Designing a minibinder for a clostridial Se/S carrier-like protein

The binder covers an exposed strand and neighbouring loops of its target, a putative Se/S carrier protein-like domain-containing protein from Clostridia. The third strand of this 67-residue minibinder pairs with that target strand through backbone hydrogen bonds.

Target sequence, possibly one domain of the protein: MENYYCIVTFHTTNHALNFEKAMKEKDIDVKLMPVPRQVSSSCGTAAQFPCSMKREIVNICGEKHIEIDEIHKIYQKESNSLLSKLFKASK

Starting binder: GMPLSPDLRRKVRKIARIYKQMDPDLSNTTVRRMYLDGDTVYVIMRDDAANWFEIIELDVRDVEAVN

Predicted complex (target, then binder):
């Protein structure tokens, strides 16, 4: 029951638009979104992408010379998570 | 964000170890930074070979509950 998502950040908005265009051309479902507040970025736009496609997306960006900044996989907190149950103190 | 006490840092490292065992994306990562903001502990992991980051968001009460 993992609750997570993947984003890529960019140095400029133009880089984000180039990324979106390239992924659309490859029929890869990405969504531009505001950079989450827990992520530091010089550009306020990030792209959410399917985490299973991280390696493919990085390869496409390298081949097409699409500049990206950082990739973040963000594991969201939730109450009563499996991890919480496994580590709860007995007392 | 606020720094964590030594005890909370120890508990975060135990949690991070479990995450690394459960998710292959984290297998080559190390904890680079951890801090508290509100009731959320943020754990910044970095994949040294790939220069990628993963962020684990934990409820501080869940961290405090770890032995």
């Amino acid at each position: 029951m993992e609750n997570y998502y993947c984003i890529v950040t960019f140095h400029t908005t133009n880089h984000a638009l180039n990324f979106e265009k390239a992924m659309k051309e490859k029929d890869i479902d990405v969504k531009l979104m505001p950079v989450p507040r827990q992520v530091s970025s010089s550009c306020g736009t990030a792209a959410q992408f399917p985490c299973s496609m991280k390696r493919e997306i990085v390869n496409i960006c390298g081949e097409k010379h699409i500049e990206i900044d950082e990739i973040h996989k963000i594991y969201q907190k939730e109450s009563n998570s499996l991890l919480s149950k496994l580590f709860k103190a007995s007392k | 964000g606020m720094p964590l006490s030594p005890d909370l840092r120890r508990k975060v490292r135990k949690i991070a170890r479990i995450y690394k065992q459960m998710d292959p994306d984290l297998s080559n990562t190390t904890v680079r930074r951890m801090y508290l903001d509100g009731d959320t502990v943020y754990v910044i992991m970095r994949d040294d070979a790939a220069n990628w980051f993963e962020i684990i968001e934990l409820d501080v009460r869940d961290v405090e509950a770890v032995n």

All structures and binding outcomes here are computed, not measured. Each trial mutates the reference, meaning the best binder so far, and is compared with it. Residues belong to the binder unless assigned to the target.

1. What happens on changing glutamate 57 to histidine, aspartate 62 to asparagine and alanine 65 to tyrosine? Glu57, on the pairing strand, hydrogen-bonds to target Gln38 and pairs its backbone with target Tyr75 and Lys77. The others, in helix 2, only graze the target. Prediction: a large loss. No reliable binding arrangement emerges, so contacts cannot explain it.

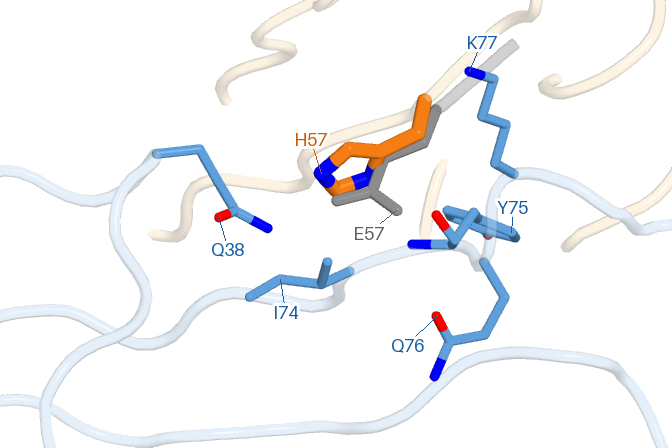
Glutamate 57 to histidine, with the old side chain gray, the new one orange and target residues, including Gln38 and Lys77, blue. The close-ups each come from a single predicted structure, whose polar contacts are dashed; the discussion ignores those that don't recur across predictions.

2. What about tryptophan 52 to tyrosine with glutamate 54 to tryptophan, both on the pairing strand? Trp52 rests against target Lys54 and Ile71, and Glu54 against target Tyr75. Prediction: a large gain, making this the reference. Tyr52 keeps target Ile71, Trp54 touches target Lys73 and Tyr75, and Asn51 adds a backbone bond to target Ile71. Longer strand pairing may help, though neither mutation is isolated.

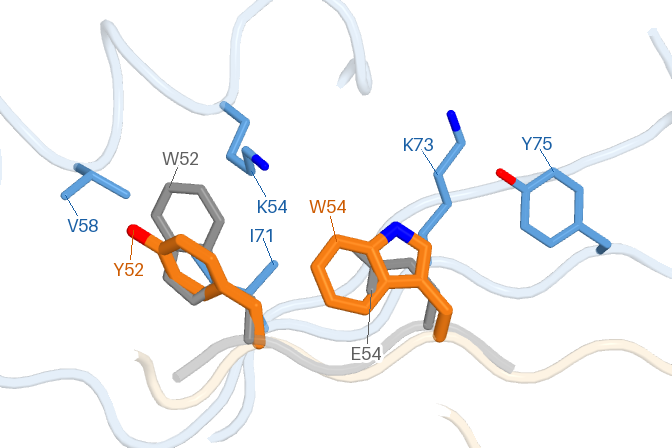
Tryptophan 52 to tyrosine and glutamate 54 to tryptophan, near target Lys54, Ile71, Lys73 and Tyr75.

3. Trp54 now lies across target Lys73 and Tyr75, so how does tryptophan 54 to alanine fare? Prediction: advantageous, and carried forward. Ala54 hardly reaches either residue, while Asp25 and Tyr52 settle against target Lys73. Asn51 loses its new backbone bond, but the small side chain probably gives its neighbours room.

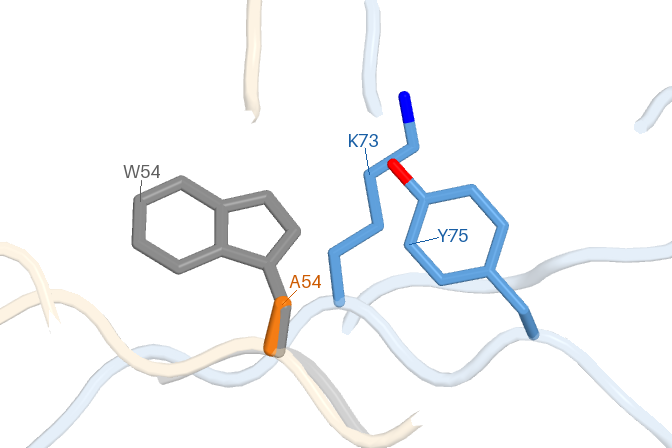
Tryptophan 54 to alanine, beside target Lys73 and Tyr75.

4. What follows from asparagine 51 to glutamate with isoleucine 56 to alanine? On the pairing strand, Asn51 hydrogen-bonds to the backbone of target Asp69, and Ile56 leans on target Tyr75. Prediction: severely damaging. Both replacements make only faint contact. The missing bond, reduced hydrophobic contact or an acid near target Asp69 and Glu70 could each contribute.

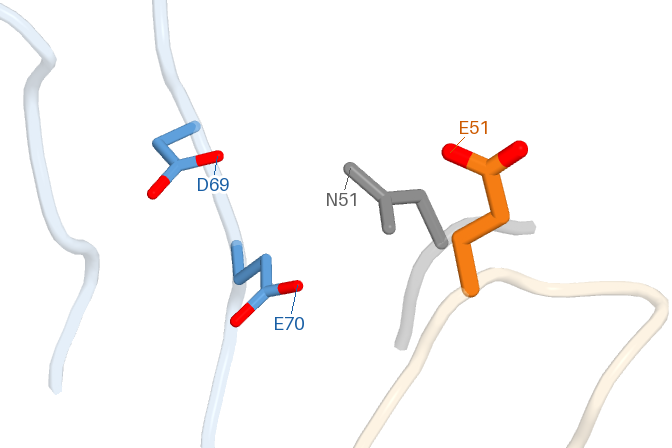
Asparagine 51 to glutamate, near target Asp69 and Glu70.

5. How do aspartate 25 to glutamate, threonine 40 to isoleucine and glutamate 57 to aspartate fare together? Loop residue Asp25 forms a salt bridge with target Lys73. Thr40, in strand 2, hydrogen-bonds to target Lys77, and Glu57 to target Gln38. Prediction: a loss. Glu25 adds a bridge to target Lys54, but positions 40 and 57 both lose hydrogen bonds to target Lys77, which may matter more.

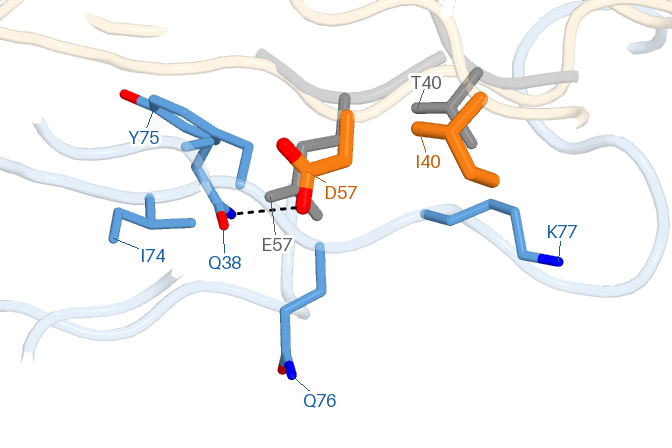
Glutamate 57 to aspartate and threonine 40 to isoleucine, near target Gln38 and Lys77.

6. Leu58, late in the pairing strand, only brushes target Lys77. What does leucine 58 to aspartate do? Prediction: a large loss. Asp58 is similarly peripheral, but Ile56 loses its contact with target Tyr75, as does Asp59 with target Lys77. The leucine probably helps hold the binder's own strand in place.

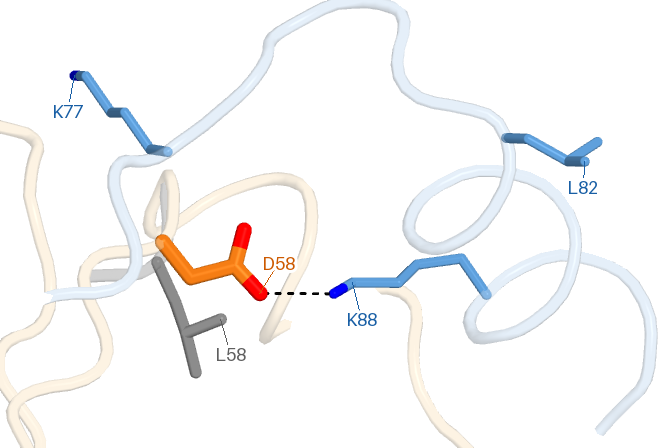
Leucine 58 to aspartate, with target Lys77, Leu82 and Lys88.

7. What about serine 27 to glutamate, at a loop position without lasting target contact? Prediction: tolerated, with no real change, so the reference stays. Glu27 also stays clear of the target, which likely explains the result.

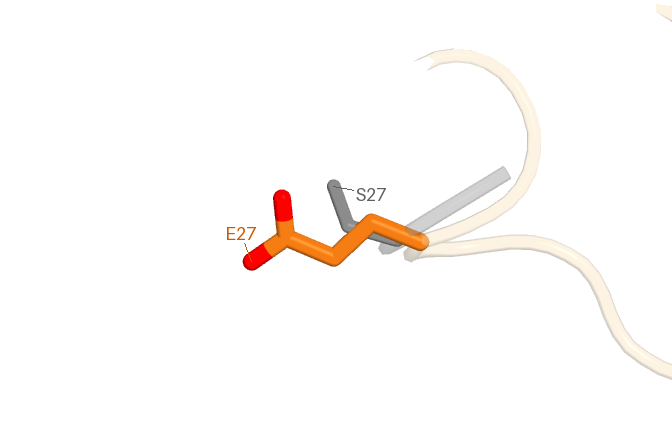
Serine 27 to glutamate, with no target residue near enough to draw.

8. What comes of leucine 26 to phenylalanine with tyrosine 42 to leucine? Leu26, in a loop, touches target Tyr75, and Tyr42, in strand 2, touches target Gln38. Prediction: the pair is damaging. Both replacements keep those partners, but Ile56 no longer rests on target Tyr75, suggesting a poorer fit around that ring.

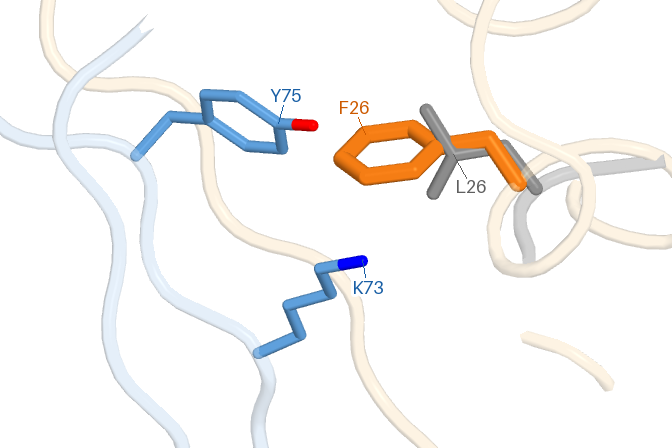
Leucine 26 to phenylalanine, beside target Lys73 and Tyr75.

9. What if we change tyrosine 19 to arginine, tyrosine 52 to methionine and phenylalanine 53 to asparagine? Tyr19, in helix 1, contacts target Met1, Tyr75 and Leu82. Tyr52 touches target Lys54, Ile71 and Lys73, and Phe53 lies on target Glu70 and His72. Prediction: a gain, and all three enter the reference. Arg19 bridges to target Glu2, and Met52 retains target Ile71. Target Glu70 gains a hydrogen bond from Asn53 and a salt bridge from Arg46, polar partners that plausibly suit it better than a ring.

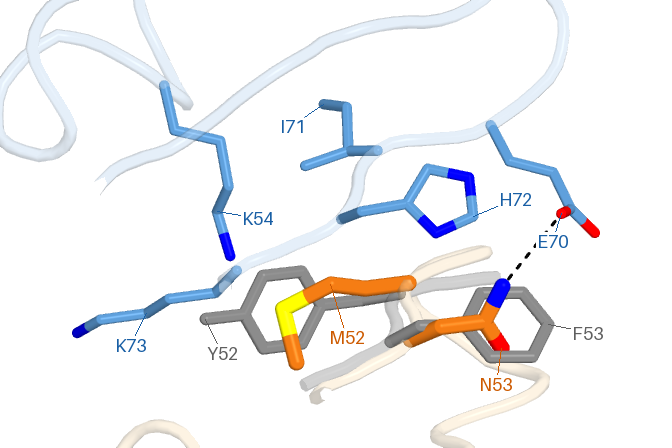
Phenylalanine 53 to asparagine and tyrosine 52 to methionine, along target Glu70, Ile71 and His72.

10. How about aspartate 25 to glutamate, arginine 46 to glutamate and arginine 61 to lysine? Asp25 bridges to target Lys73, and Arg46, in strand 2, to target Glu70. Arg61, in helix 2, has no regular target partner. Prediction: damaging. Glu25 again adds target Lys54, but Glu46 loses its bridge, making the charge reversal a likely cause.

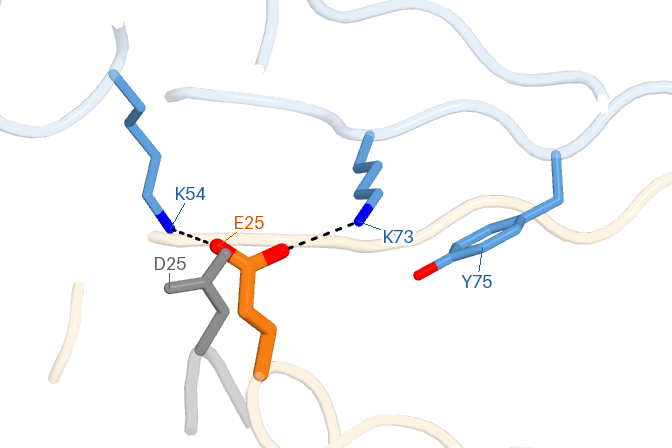
Aspartate 25 to glutamate, near target Lys54, Lys73 and Tyr75.

11. What results from aspartate 37 to proline with leucine 58 to arginine? Asp37, in strand 1, forms a salt bridge with target Arg37, while Leu58 skims target Lys77. Prediction: a large loss. Neither replacement holds a target contact, and the binder shifts position. Proline may distort its strand, and charge may again be unwelcome at 58.

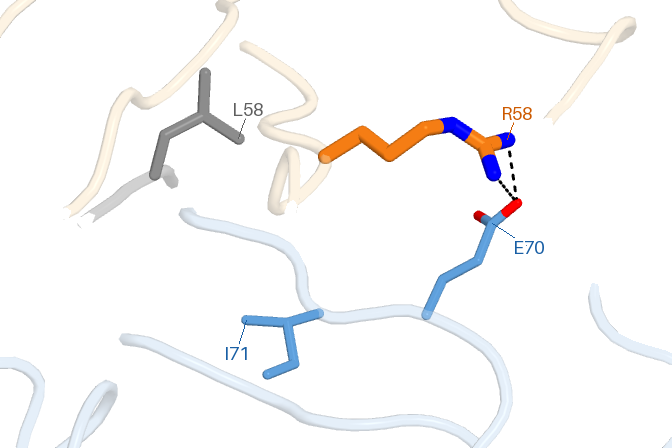
Leucine 58 to arginine, with target Glu70 and Ile71 and the old binder overlaid on the new pose.

12. What does aspartate 37 to isoleucine do alone, at the position facing target Arg37? Prediction: a loss. Ile37 finds no stable partner, so the salt bridge appears to be worth keeping.

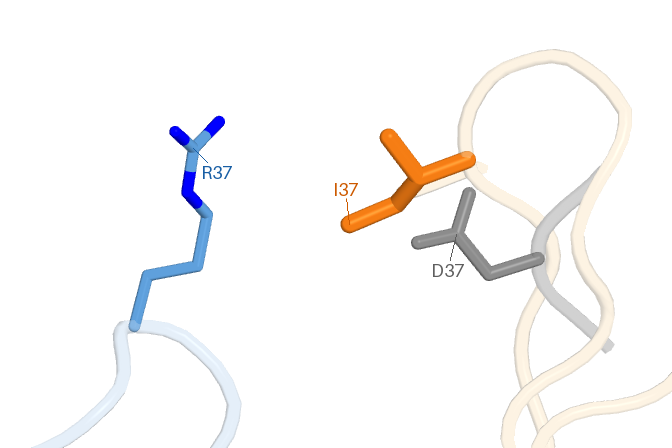
Aspartate 37 to isoleucine, opposite target Arg37.

13. How do leucine 26 to arginine and aspartate 39 to phenylalanine fare? Both sit in loops, Leu26 against target Tyr75 and Asp39 bridging to target Lys77. Prediction: tolerated, leaving the reference unchanged. Arg26 bridges to target Glu2 and contacts form with target Lys54, perhaps offsetting lost bridges to target Glu70, Lys73 and Lys77.

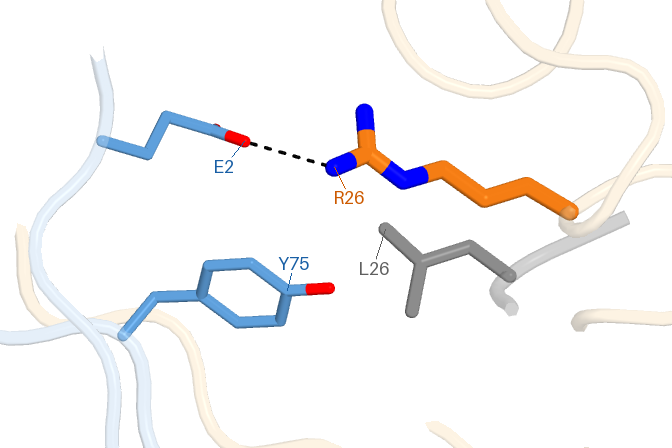
Leucine 26 to arginine, near target Glu2 and Tyr75.

14. Arg19 forms a salt bridge with target Glu2, so what does arginine 19 to lysine do? Prediction: essentially neutral, and not carried forward. Lys19 makes the same bridge, so either positive side chain seems to serve.

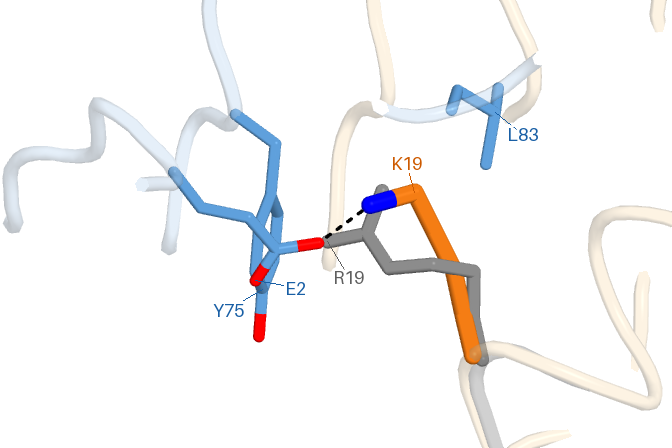
Arginine 19 to lysine, with target Glu2, Tyr75 and Leu83 and the old binder overlaid on the new pose.

15. What about aspartate 25 to asparagine, alanine 54 to leucine and glutamate 57 to aspartate? Asp25 bridges to target Lys73, Ala54 makes little contact, and Glu57 bonds to target Gln38, Tyr75 and Lys77. Prediction: strongly damaging. Asn25 loses the bridge, Leu54 meets target Lys73 and Tyr75, and Asp57 bonds to target Asn80 instead. Disrupted strand pairing may contribute, but no single mutation can be blamed.

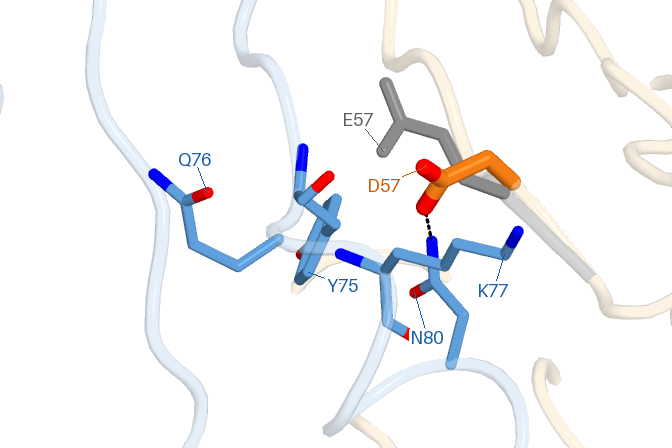
Glutamate 57 to aspartate, with target Tyr75, Lys77 and Asn80 and the old binder overlaid on the new pose.

16. What follows from arginine 19 to tyrosine with serine 27 to glutamate? Arg19 bridges to target Glu2, while Ser27 lies outside the interface. Prediction: tolerated, and the reference holds. Tyr19 returns to target Tyr75, and Glu27 remains unpartnered. Since Glu27 is neutral alone, the predicted gain in trial 9 probably owes more to positions 52 and 53 than to 19.

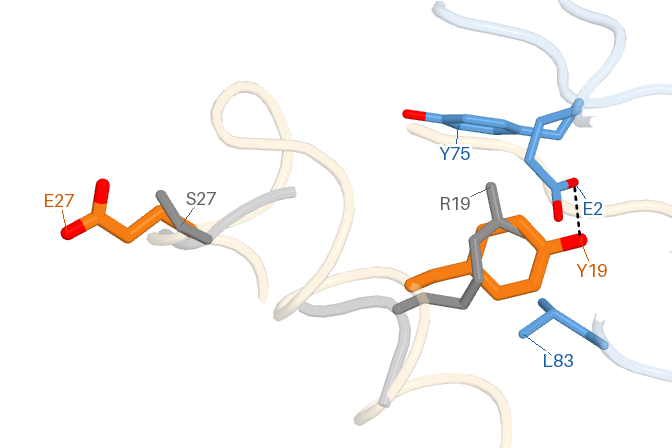
Arginine 19 to tyrosine and serine 27 to glutamate, with target Glu2, Tyr75 and Leu83 and the old binder overlaid on the new pose.

The best design overall comes from trial 9 and shows a large predicted gain over the start, with a confidently modelled interface. Its changed residues are Arg19, Met52, Asn53 and Ala54.

Final binder: GMPLSPDLRRKVRKIARIRKQMDPDLSNTTVRRMYLDGDTVYVIMRDDAANMNAIIELDVRDVEAVN

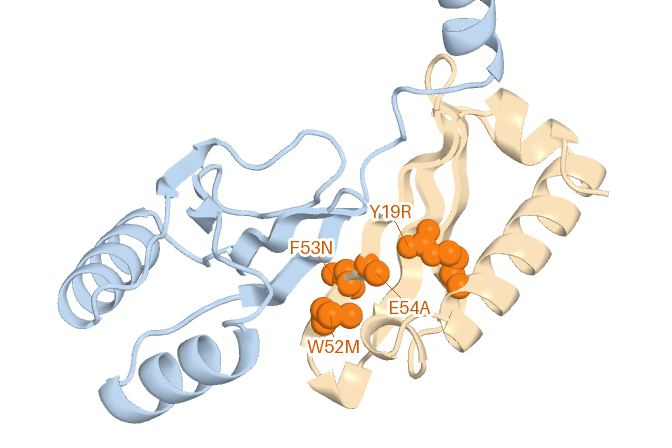
The final complex, with the target pale blue, the binder pale orange and side chains that differ from the start as orange spheres.

The predictions favor a binder whose residues 51 to 57 pair with the target strand. Along it, they favor asparagines at 51 and 53 for target Asp69 and Glu70, methionine at 52 against target Ile71, a small residue at 54, hydrophobic Ile55 and Ile56, and glutamate at 57. Most of these preferences rest on combined mutations, and Ile55 is never varied. Single mutations support Ala54, Leu58 and Asp37.

Around the strand, the models favor complementary charges: Asp37 for target Arg37 and, less certainly, Arg46 for target Glu70 and Asp25 for target Lys73. Positions 19 and 27 allow some variety. The changes to avoid are a charge at 58, removal of the acid at 37 and, more tentatively, trimming Ile56, replacing Glu57 or placing acids at 46 or 51.